# Refining a minibinder against a Sphingomonas protein

The target is a DUF6894 domain-containing protein from Sphingomonas. Its site for the 74-residue minibinder combines a strand with neighboring helical surface.

Target sequence: MPQFFFQLRTQGSAPRRDDTPREFPSLAAALAEGQGRARSLIHNHRRRAPAPLRGTLEIEDERHHPVARILLADIARQIS

Starting binder: SKYGVEIDPKKGTLKAGDLTFRAVLYKDKGKITPILVAKDKNGITYELPFEFFSKKELKLIRELEKYAKVINVN

Structure prediction before any mutation:
Amino acid sequence: MPQFFFQLRTQGSAPRRDDTPREFPSLAAALAEGQGRARSLIHNHRRRAPAPLRGTLEIEDERHHPVARILLADIARQIS
Amino acid sequence: SKYGVEIDPKKGTLKAGDLTFRAVLYKDKGKITPILVAKDKNGITYELPFEFFSKKELKLIRELEKYAKVINVN
Repeated sequence: MPQFFFQLRTQGSAPRRDDTPREFPSLAAALAEGQGRARSLIHNHRRRAPAPLRGTLEIEDERHHPVARILLADIARQIS
Repeated sequence: SKYGVEIDPKKGTLKAGDLTFRAVLYKDKGKITPILVAKDKNGITYELPFEFFSKKELKLIRELEKYAKVINVN
């Protein structure tokens, strides 16, 4: 099964990489995990702060090449 | 492929689970970068860079560029 890494990139911060590789049978499965993480981040952020969450959740392959990005800013723009 | 995506060159789409990606051409200072973009029902945007794909997959994905619109990036 292909391995992926998740990296959170927020505006104004250094990227935060989860160094734990995750195995998924497909890109769809990796994106579904990323969707869940993005929704949790957005939900928790909205509880804690009025400013919208800006950034991306990036998915990398086992060689740390970018394979997908999940943009958080569209939800942030809905609030502003 | 190892990522289990479904490419439909007739519709100009790439499907990964519930997400449907279409090609977009980002134009920034005359430089054009192709990328696959999907938006889910909650408004979250997903991007797949073209270099993610193998040469065989890229042959099919270049057919998707026929449907791409240009988006200027400022």

At the start, binder T45 and E47 form backbone hydrogen bonds with target L71 and R69, pairing strand with strand, while binder loops rest against target L27, P66 and V67. All structures and binding changes described here come from computation, with nothing measured at the bench.

Each design mutates the current lead, initially the starting binder. Numbered "positions" always belong to the binder.

## 1. Position 3

What follows from Y to F at position 3, a loop tyrosine that touches target P2 and F4 and makes a backbone hydrogen bond with target L27?

The mutation is predicted to be advantageous, and this design becomes the current lead. Phenylalanine keeps the hydrogen bond and now packs against target L27, which binder F52 stops touching. Losing the hydroxyl may suit this nonpolar neighbor.

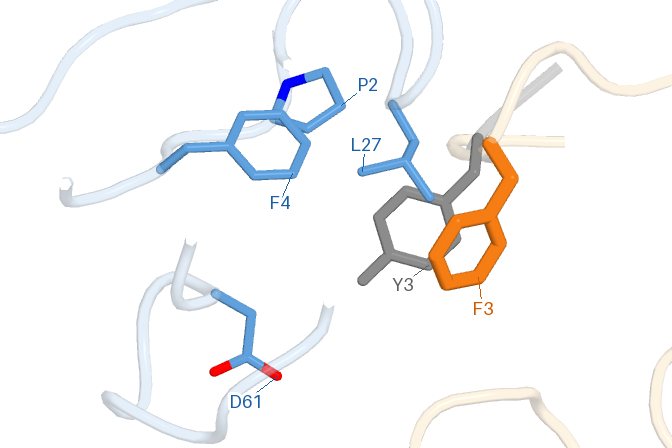
Y to F at position 3, with the old side chain gray, the new one orange, and target P2, F4, L27 and D61 blue. These views use one predicted model apiece and draw its polar contacts as dashes; the text goes by what most predictions agree on, which may be fewer bonds.

## 2. Position 48

On the pairing strand, binder L48 rests against target A68. How does L to F at position 48 fare?

It ranks far worse, so leucine stays. The ring reaches target L27 and some contacts appear elsewhere, but binder E47 loses its salt bridge to target R69, and binder Y46 its packing against target Q35. The extra bulk probably unsettles the strand.

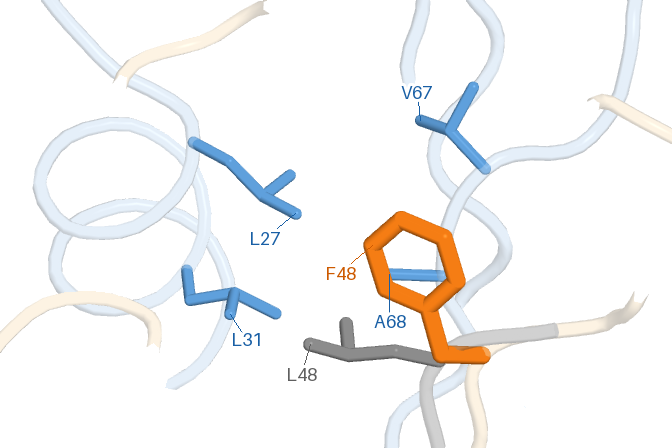
L to F at position 48, beside target L27, L31, V67 and A68.

## 3. Positions 43, 44 and 52

Binder G43 grazes target D74 and Q78, its strand neighbor I44 meets target I75, and binder F52 covers target H65, P66 and V67. What comes of G to L at position 43, I to Y at position 44 and F to Y at position 52?

The calculation strongly disfavors the trio, which is dropped. The binder cannot be placed reliably. Crowding is plausible, since every side chain grows, but no single mutation can be blamed.

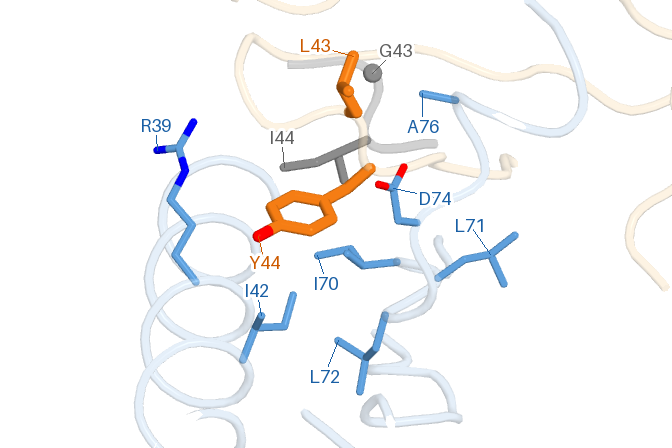
G to L at position 43 and I to Y at position 44, with target R39, I42, L71 and D74.

## 4. Position 48

What does L to E at position 48 do, replacing the leucine against target A68?

The modelled interaction gets much weaker, and the current lead stands. No dependable pose emerges; burying a charge at a nonpolar contact is the likely cost.

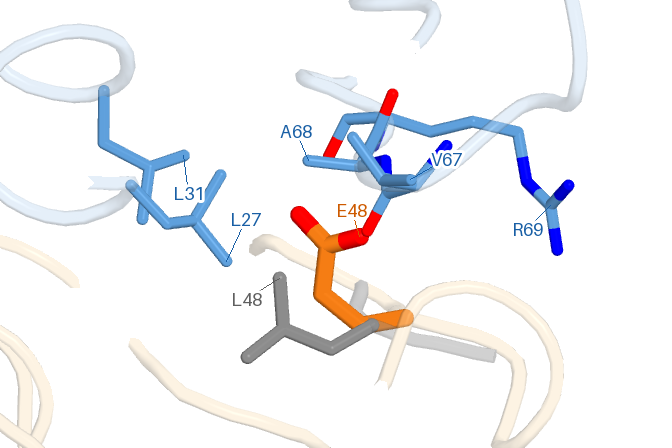
L to E at position 48, overlaid on the earlier pose near target L27, V67, A68 and R69.

## 5. Position 21

Binder F21, on another strand, packs against target L31. How does F to K at position 21 compare?

It is predicted to be very damaging and is discarded. The binding arrangement becomes uncertain. Lysine presumably cannot replace the ring's hydrophobic packing, and may also disturb the binder's fold.

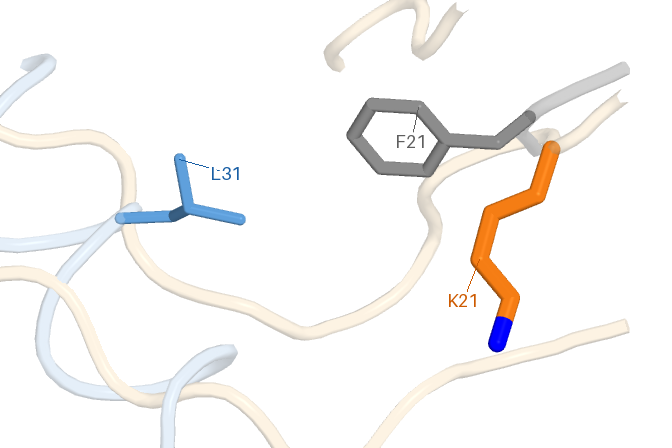
F to K at position 21, superimposed on the earlier pose beside target L31.

## 6. Position 46

On the pairing strand, binder Y46 touches target Q35 and I70 and hydrogen-bonds to that glutamine. What happens with Y to W at position 46?

This design ranks far worse and is set aside. Its pose is unreliable, but tryptophan may be too broad for the space between the target's helix and strand.

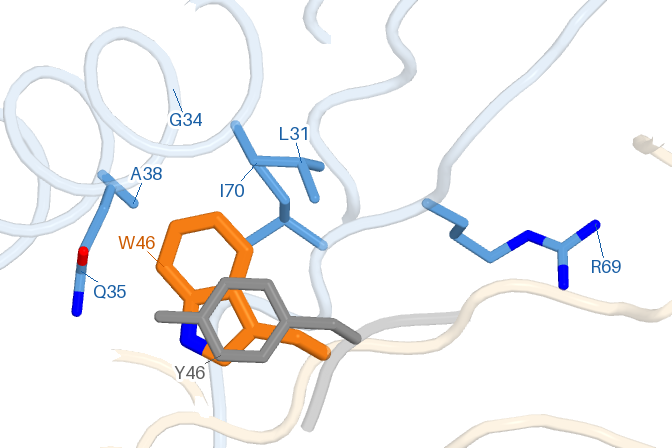
Y to W at position 46, among target L31, Q35, A38 and I70.

## 7. Position 46

What about Y to D at position 46, at the same contact with target Q35 and I70?

Aspartate is predicted to weaken binding greatly, so tyrosine remains. There is no trustworthy pose, though a short, charged side chain seems a poor partner for target I70.

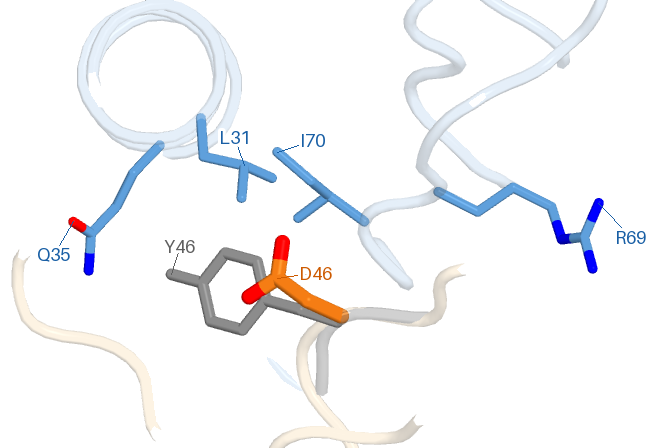
Y to D at position 46, laid over the earlier pose with target L31, Q35, R69 and I70.

## 8. Position 52

The loop ring of binder F52 lies across target H65, P66 and V67. What results from F to A at position 52?

The modelled interaction gets stronger, making this the current lead. Alanine touches only target V67. The reduced contact does not itself explain the gain; perhaps a small residue lets the loop settle more easily.

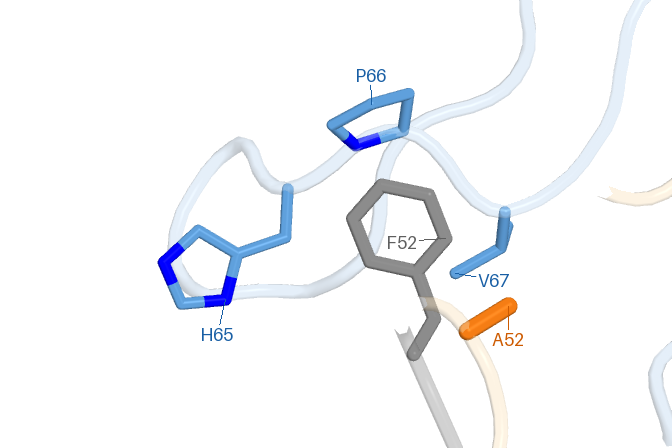
F to A at position 52, next to target H65, P66 and V67.

## 9. Position 19

Binder L19, on a strand, only brushes target L31. What is the effect of L to E at position 19?

Glutamate is heavily disfavored by the calculation and is not kept. The binder's placement is unresolved. A negative charge may be costly beside the target's leucine, even where contact is light.

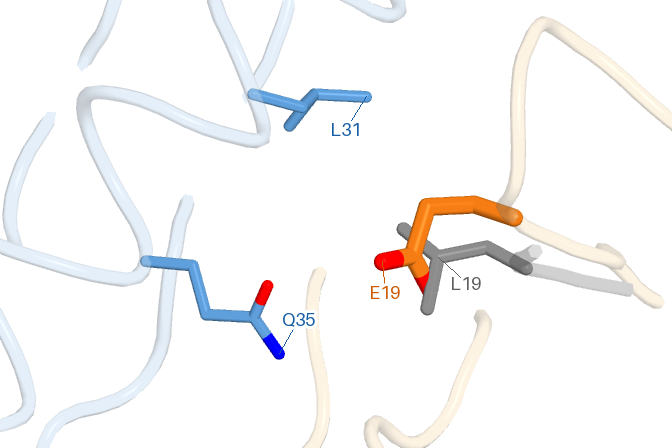
L to E at position 19, overlaid on the earlier pose by target L31 and Q35.

## 10. Positions 3, 47 and 48

Binder F3 touches target L27 and V67, with a backbone hydrogen bond to the former. Binder E47 holds target R69 by backbone hydrogen bond and salt bridge and touches target L71, while binder L48 meets target A68. How do F to Y at position 3, E to D at position 47 and L to K at position 48 fare together?

They rank far worse, leaving the current lead unchanged. No reliable pose is found. Charge at position 48 is a suspect, given design 4, but the restored hydroxyl and the shorter acid may contribute.

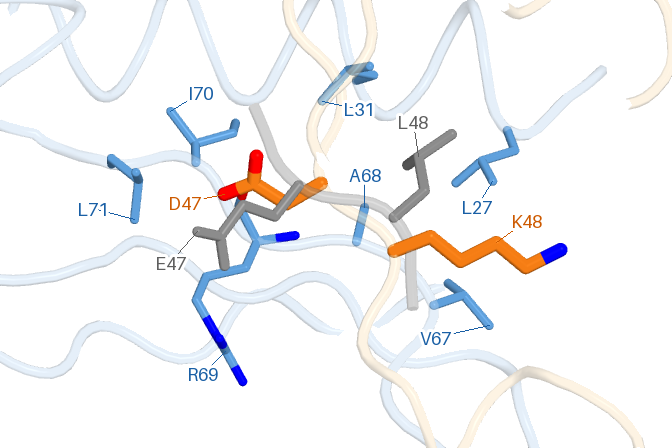
E to D at position 47 and L to K at position 48, facing target V67, A68, R69 and L71.

## 11. Position 52

Binder A52 sits against target V67. Where does A to L at position 52 rank?

It ranks far worse, and alanine is retained. Leucine touches the same valine, so the contacts leave the drop unexplained, although a preference for a small residue would also fit design 8.

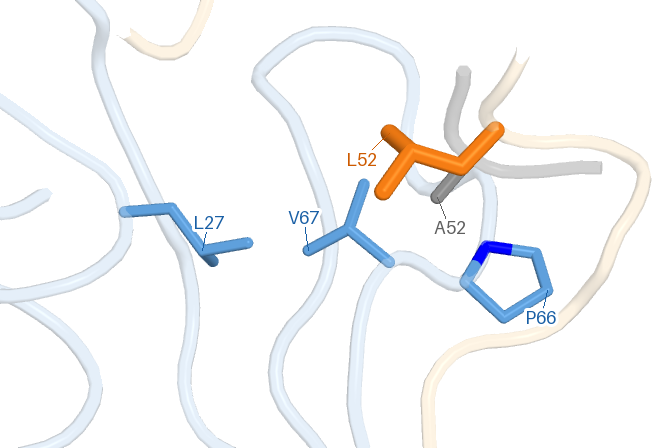
A to L at position 52, near target L27, P66 and V67.

## 12. Positions 19, 39 and 44

Along the binder's strands, L19 skims target L31, K39 forms a salt bridge with target D74, and I44 now touches target I42. What follows from L to F at position 19, K to F at position 39 and I to M at position 44?

The set is predicted to be severely damaging and is abandoned. With the pose uncertain, removal of the salt bridge and added bulk are both possible causes that cannot be separated.

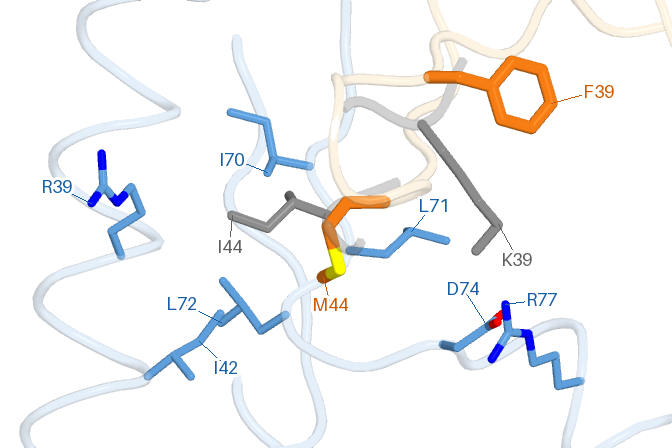
K to F at position 39 and I to M at position 44, superimposed on the earlier pose with target R39, I42 and D74.

## 13. Positions 16, 35 and 46

Also on strands, binder A16 touches target A28, binder I35 grazes target R69, and binder Y46 contacts target L31, Q35 and I70, hydrogen-bonding to the glutamine. What do A to V at position 16, I to V at position 35 and Y to L at position 46 bring?

Together they are predicted to strengthen binding, and all enter the current lead. Binder V16 spans target L27, A28 and L31, while binder V35 still only grazes target R69. Binder L46 packs against target Q35 and I70 without the hydrogen bond. Binder N42 gains contact with target R39, and binder F3 loses its backbone bond to target L27. Better hydrophobic coverage of the helix may help, but no mutation is tested alone.

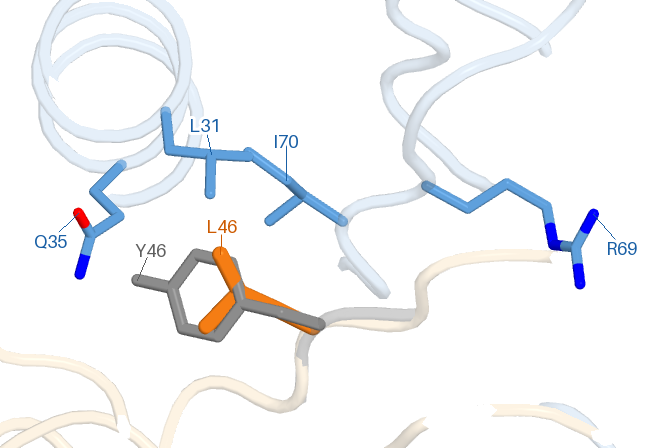
Y to L at position 46, with target L31, Q35, R69 and I70.

## 14. Position 3

Binder F3 still leans on target L27. What does F to V at position 3 change?

The mutation is predicted to be tolerated, with about the same ranking, so phenylalanine stays. Valine merely brushes target S26. The ring may be dispensable now that binder V16 also covers target L27.

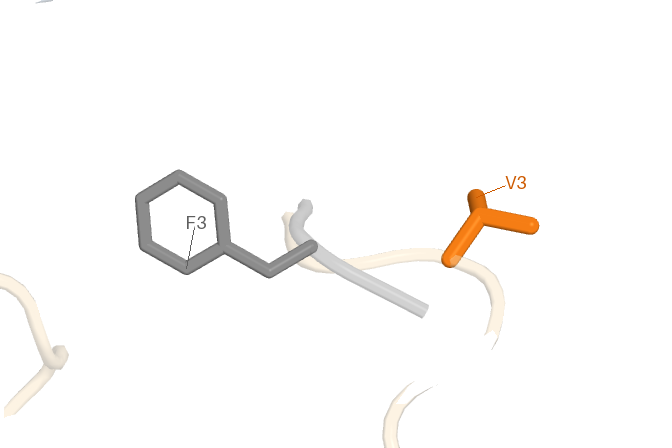
F to V at position 3, with the old binder laid onto the new pose and no target residue close enough to draw.

## 15. Position 19

Binder L19 now packs against target L31. How does L to H at position 19 turn out?

The modelled interaction is essentially unchanged, and the current lead holds. Histidine hydrogen-bonds to target Q35, while both this position and binder V16 lose their packing against target L31. The polar contact may offset those losses.

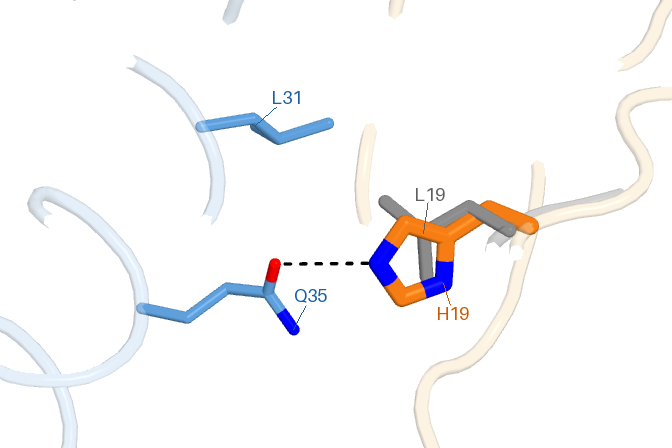
L to H at position 19, beside target L31 and Q35.

## 16. Position 2

Binder K2, in a loop, has no lasting contact with the target. What comes of K to H at position 2?

The design ranks about the same and is not adopted. Histidine finds no steady partner either, which probably explains the indifference.

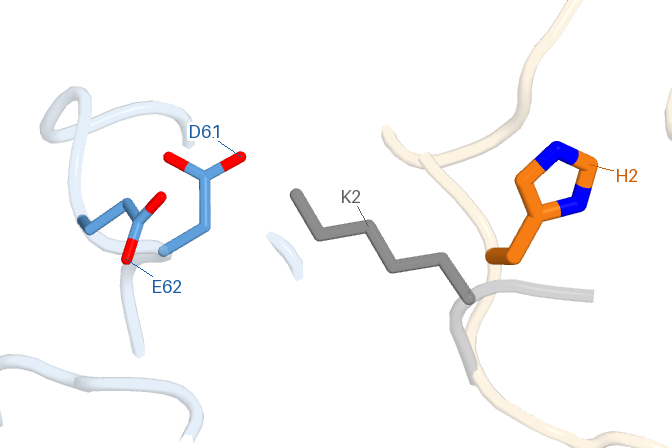
K to H at position 2, shown with target D61 and E62.

## What the target wants

Design 13 is the overall best and ranks far better than the start. It carries Y to F at position 3, A to V at position 16, I to V at position 35, Y to L at position 46 and F to A at position 52.

Final binder: SKFGVEIDPKKGTLKVGDLTFRAVLYKDKGKITPVLVAKDKNGITLELPFEAFSKKELKLIRELEKYAKVINVN

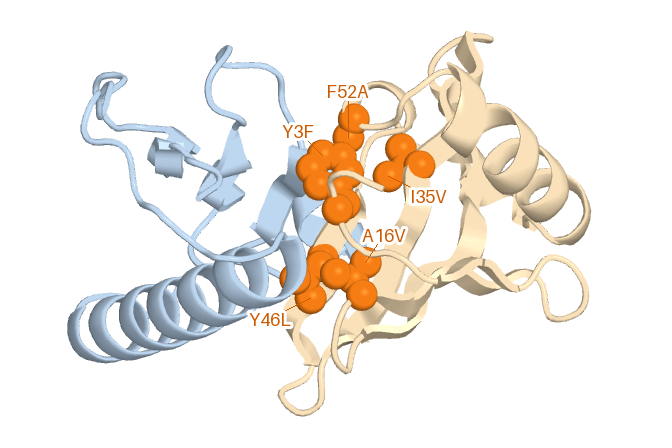
The final complex, with the target pale blue, the binder pale orange and side chains that differ from the start as orange spheres.

The predictions favor a binder whose T45 and E47 pair with target L71 and R69, with the glutamate also supplying a salt bridge. Around that strand they favor moderately sized hydrophobic residues: binder I44 against target R39 and I42, binder L46 against target Q35 and I70, and binder L48 against target A68. Binder P49 and a small residue at position 52 cover target V67.

Facing the target helix at L27, A28 and L31, the favored design has valine at position 16 and keeps phenylalanine at position 21. In that design, position 19 accepts leucine or histidine, position 3 phenylalanine or valine, and position 2 lysine or histidine.

The calculations argue against acidic residues at positions 19, 46 and 48, lysine at position 21, tryptophan at position 46, phenylalanine at position 48 and bulk at position 52.